# Refining a nanobody against an AraC family transcriptional regulator

Target, an AraC family transcriptional regulator or one domain of it: MIKELEQFSIFGVSALTNAKFESDVKTSQIIPLWKNFHQILSTPSEIYSVYYDYKNTLDLENLEYKVCVGVKEKEKGEKVLIKEGKYMLFEDFGKPEIITPKLWQEIYKFFKNSNLQRKFETDFDFYTANKVQIYIGIKE

Starting nanobody: QLQLVESGGGLVQAGGSMRLSCAASGSISDYVMGWHRQAPGKQRELVAAILNRATYYDDSVKGRFTISRDNTKNTVYLQMNSLKVEDTAVYYCARLRSGPSGYDYWGQGTQVTVSS

The nanobody's CDR1 meets target S23, D24, V25 and P101, while CDR2 rests on the target's helical residues E97, I98 and K102. CDR3 reaches target A19, Q105 and Y108, and sets a proline against target Y51, Y54, L63 and Y65. Numbering is sequential along each chain and follows no antibody scheme. All structures and binding changes here are computational predictions rather than observations.

## Round 1: G99S

In silico, the G99S variant's affinity is on par with the starting design's. Glycine's backbone hydrogen bond to target Y108 disappears, and serine only grazes target E22, I30, Y65 and W104. New hydrogen bonds elsewhere, including binder R97 to target Y108, may compensate. The binder keeps G99.

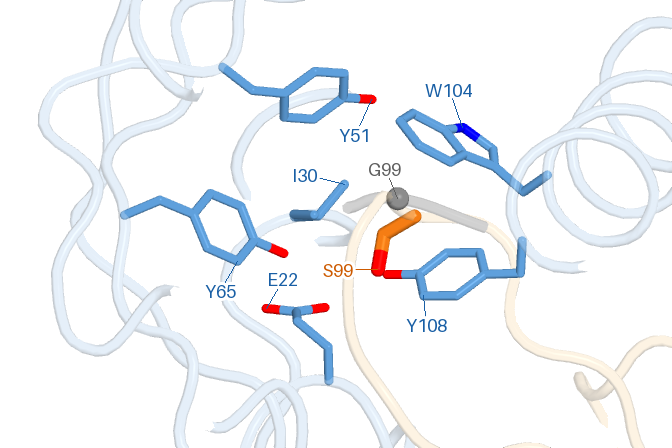
G99S near target E22, W104 and Y108, with the old side chain gray, the new one orange and target residues blue. Throughout, dashed lines are the polar contacts of just the one model drawn; the text goes by what most predictions agree on, which may be fewer bonds.

## Round 2: S101I

Introduced into the binder, S101I lowers predicted affinity. Serine lies against target A19, whereas the isoleucine variant cannot be placed reliably. A larger, nonpolar side chain may fit poorly here, and serine stays.

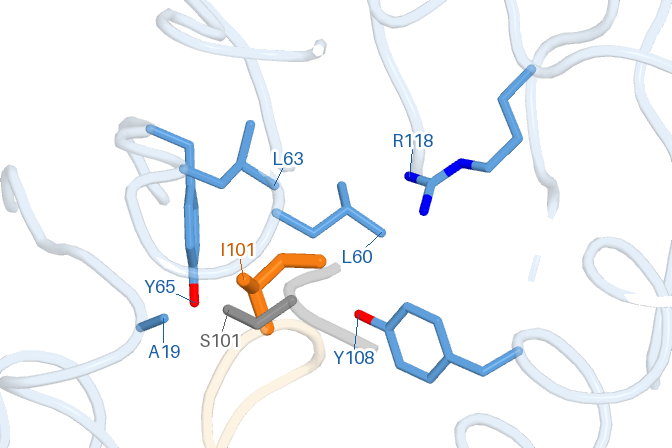
S101I near target A19, L60 and L63.

## Round 3: G102P

The computed change in binding for G102P is an increase. Glycine scarcely reaches target Y108, but proline packs against both Y108 and L60 of the target. Its ring offers nonpolar surface and restricts the backbone, probably steadying CDR3. This becomes the best design so far.

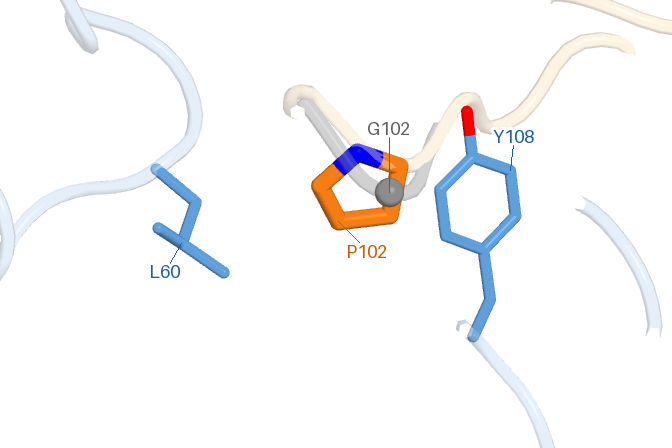
G102P beside target L60 and Y108.

## Round 4: A54E and G99S

Against the best design so far, A54E with G99S is predicted to make a far poorer binder. Beforehand, alanine contacts target I98 and glycine bonds to target Y108; afterward, the pose is uncertain. G99S was neutral earlier, casting suspicion on a charged glutamate beside nonpolar I98, though A54E is not tested alone. Both are discarded.

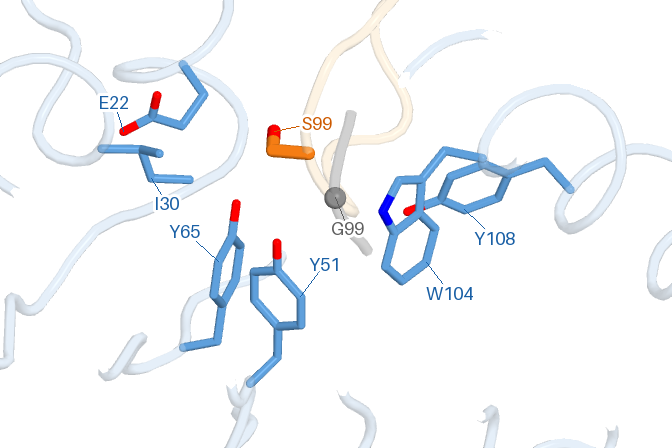
G99S near target Y65, W104 and Y108.

## Round 5: V32L and S98I

The thing to know about V32L with S98I is that the pair greatly weakens the modelled interaction. Leucine keeps valine's contact with target P101 and adds I98. Isoleucine trades serine's contact with target W104 for E22 and V25, while binder L96 and R97 lose hold of target Q105. The added bulk may displace CDR3, and neither mutation is kept.

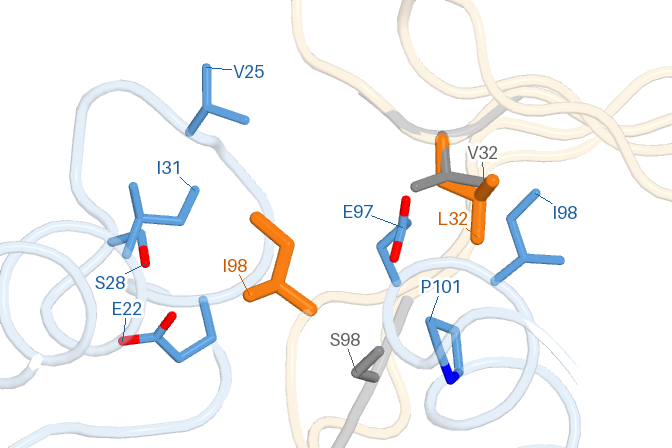
S98I and V32L near target E22, V25, I98 and P101, with the old binder laid onto the new pose.

## Round 6: R97N

For predicted binding, R97N is harmful. Arginine lies along target E22 and S23 and forms hydrogen bonds with target A19 and Q105. The shorter asparagine only skims the surface, apparently giving up these contacts with nothing in return. Arginine stays.

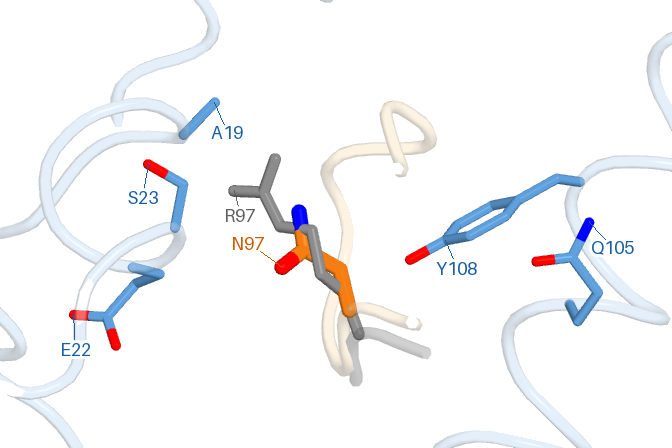
R97N near target A19, E22, S23 and Q105.

## Round 7: L96I and P100K

In silico, the affinity of the L96I and P100K variant declines sharply. Leucine had contacted target Q105, and proline had nestled among target Y51, Y54, L63 and Y65, its backbone bonded to target R118. The variant has no dependable pose. A flexible, charged lysine plausibly suits that cluster less than a compact ring, but the two effects cannot be separated. Both mutations are dropped.

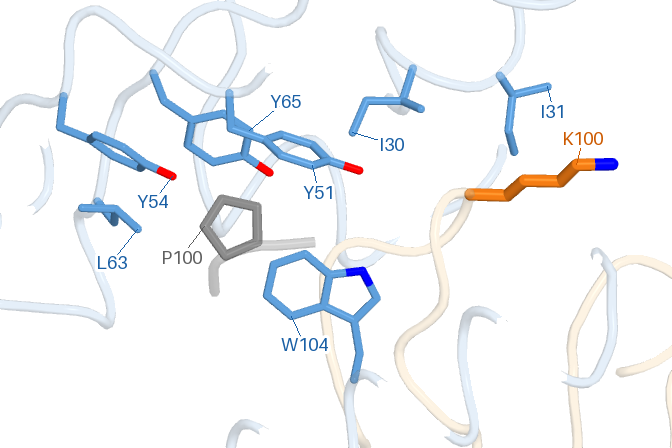
P100K among target Y51, Y54, L63 and Y65, with the variant laid onto the earlier design's pose.

## Round 8: S101L and P102R

Introduced together, S101L and P102R severely compromise predicted affinity. Serine's contacts with target A19 and Y108, and proline's with target L60 and Y108, give way to glancing ones at most. Binder P100 also loses its bond to target R118, suggesting a disturbed loop tip. Neither is retained.

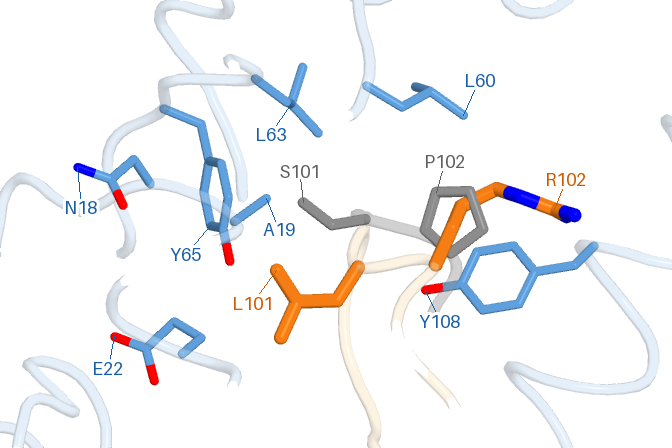
S101L and P102R near target A19, L60 and Y108.

## Round 9: L51G and R97Y

For L51G with R97Y, the computed change in binding is an increase. Glycine gives up leucine's packing against target E97, but the backbones of binder N52 and R53 now hydrogen-bond to that glutamate, perhaps because CDR2 can approach more closely. Tyrosine keeps arginine's contacts with target S23 and Q105 while losing A19 and E22. Neither earns the credit alone, and both carry forward.

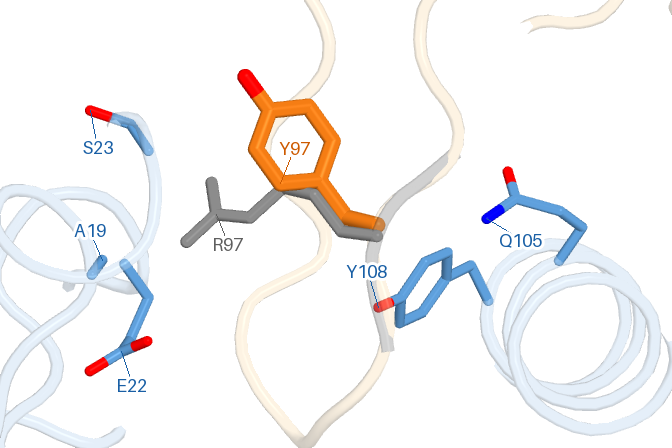
R97Y near target A19, S23 and Q105.

## Round 10: S101P

Against the best design so far, S101P is predicted to leave a much poorer binder. Serine here only brushes target A19, L63 and Y108. Proline gains a backbone hydrogen bond to target Y108, but binder L96 loses target Q105, and binder Q43 loses target K109 and N113. The ring may force an unfavorable loop shape, and serine remains.

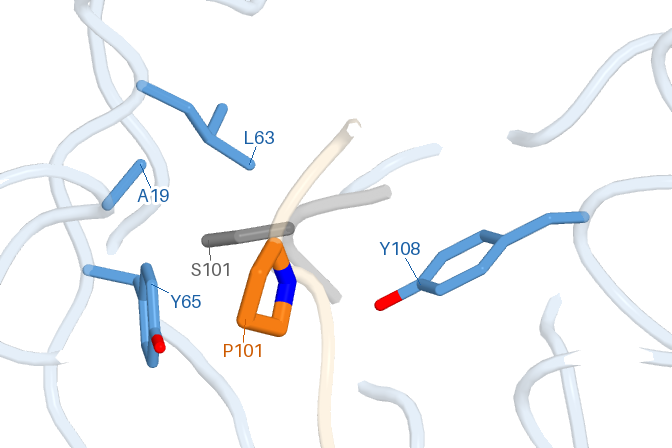
S101P near target A19, L63 and Y108.

## Round 11: S101P and D104E

The main point about S101P with D104E is that it greatly weakens the predicted interaction. Proline again bonds to target Y108 and now also touches target E22. Aspartate had no steady partner, and glutamate hardly reaches target K112. D104E evidently fails to rescue S101P, and both are set aside.

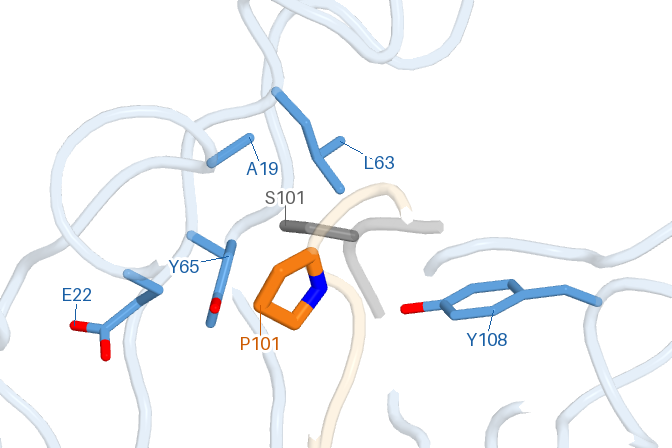
S101P near target A19, E22 and Y108.

## Round 12: S98W

For modelled binding, S98W is very harmful. Serine contacts target W104, and tryptophan adds target I30, T100 and P101, while binder Q43 loses a bond to target N113. The contacts do not readily explain so large a decline, though crowding is possible. Serine is kept.

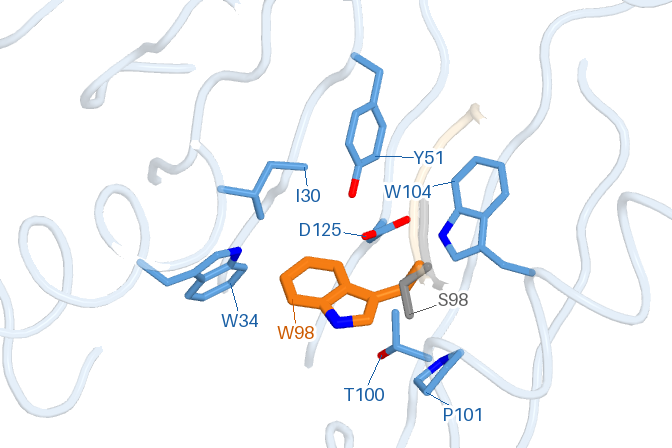
S98W among target I30, T100, P101 and W104.

## Round 13: Y97G and Y103W

In silico, the Y97G and Y103W variant's affinity improves over the best design so far. Both tyrosines had rested on target S23. Glycine keeps only the backbone bond to target Q105, while tryptophan spreads across target A19, E22 and S23. Removing one ring may make room for the broader indole, which covers the patch once held by binder R97. The pair carries forward.

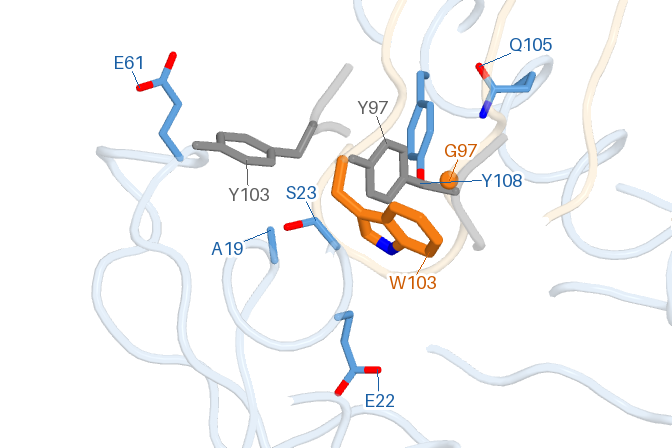
Y97G and Y103W near target A19, E22, S23 and Q105.

## Round 14: Y31N and G51H

Introduced into the binder, Y31N and G51H give a much lower predicted affinity. Tyrosine hydrogen-bonds to the backbone of target S23 and V25, a reach asparagine seems to lack. Histidine packs against target E97, which glycine only grazed, but binder N52 loses its bond there and binder V32 loses target E97 and I98. Either mutation could be responsible, and neither is kept.

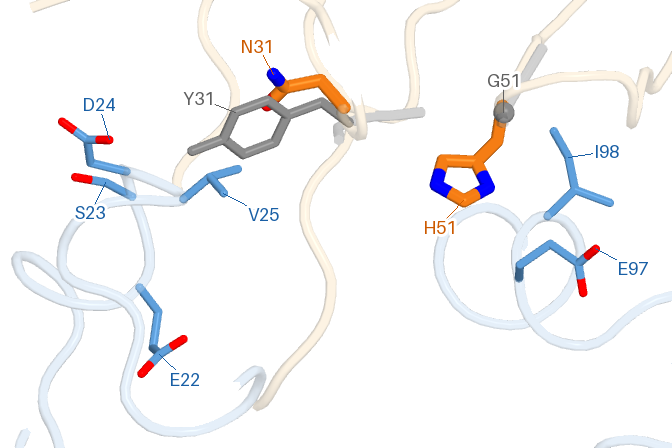
Y31N and G51H near target S23, V25, E97 and I98.

## Round 15: L96D

The computed effect of L96D is a large decrease in binding. Leucine sits against target P101 and Q105, while aspartate makes only faint contact. The likely costs are lost nonpolar packing and a charge partly shielded from water. Leucine stays.

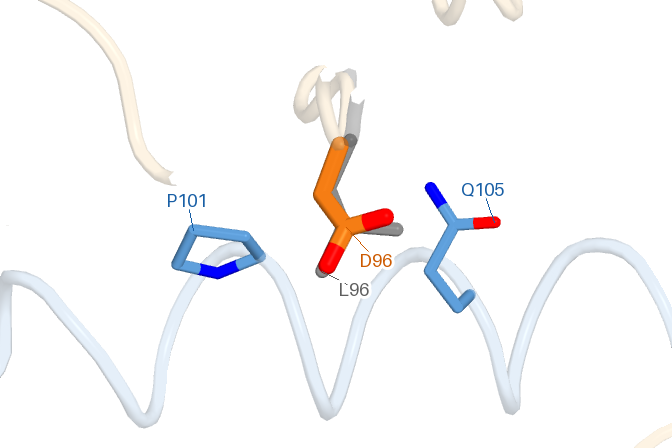
L96D beside target P101 and Q105.

## Round 16: Y31N and G97M

Against the best design so far, Y31N with G97M is predicted to bind far more poorly. Asparagine again forfeits tyrosine's hydrogen bonds. Methionine keeps the backbone bond to target Q105 and adds target S23, but binder W103 loses target E22. Two declines involving Y31N implicate it without isolating it. Both mutations are rejected.

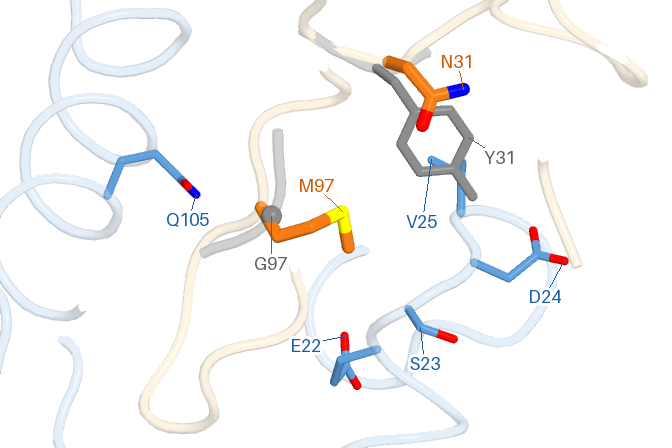
G97M and Y31N near target E22, S23, V25 and Q105.

## Round 17: S98V

The thing to know about S98V is that it greatly weakens the modelled interaction. Serine fits against target P101 and W104, whereas valine meets target I30 instead. With the isoleucine and tryptophan results, this suggests a position suited to a small, polar residue. Serine is retained.

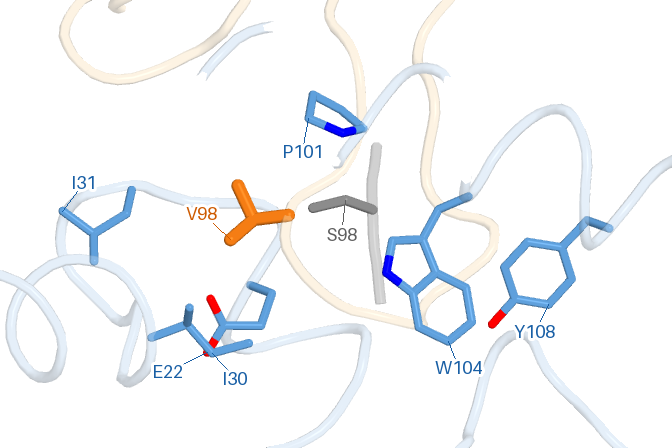
S98V near target I30, P101 and W104.

## The resulting design

The best design overall comes from round 13. It differs from the start by L51G, R97G, G102P and Y103W, and is predicted to bind far better, with a confidently modelled interface.

Final nanobody: QLQLVESGGGLVQAGGSMRLSCAASGSISDYVMGWHRQAPGKQRELVAAIGNRATYYDDSVKGRFTISRDNTKNTVYLQMNSLKVEDTAVYYCARLGSGPSPWDYWGQGTQVTVSS

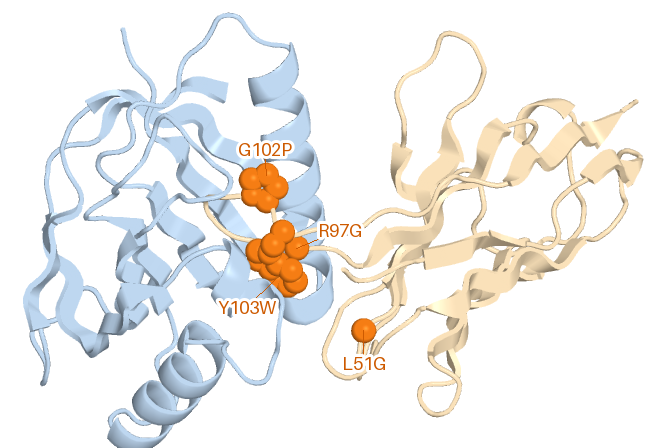
The whole final complex, with the target pale blue, the binder pale orange and side chains that differ from the start as orange spheres.

## What this target wants from a binder

In CDR3, the predictions favor nonpolar packing: binder L96 on target P101 and Q105, binder P100 among target Y51, Y54 and Y65, binder P102 on target Y108, and binder W103 across target A19, E22 and S23. Between these, they favor small binder residues: G97, S98, G99 and S101. Only G102P shows its benefit in isolation; the other gains come in pairs.

Elsewhere, they favor a tyrosine at binder position 31 to reach the target's backbone, and a glycine at 51, which appears to let CDR2 hydrogen-bond to target E97.

They disfavor larger nonpolar residues at binder positions 98 and 101, including proline at 101, as well as aspartate at 96 and shortening 97 without compensating contacts. Less certainly, since the evidence comes from paired mutations, they argue against charges at binder positions 54, 100 and 102 and a shorter side chain at 31.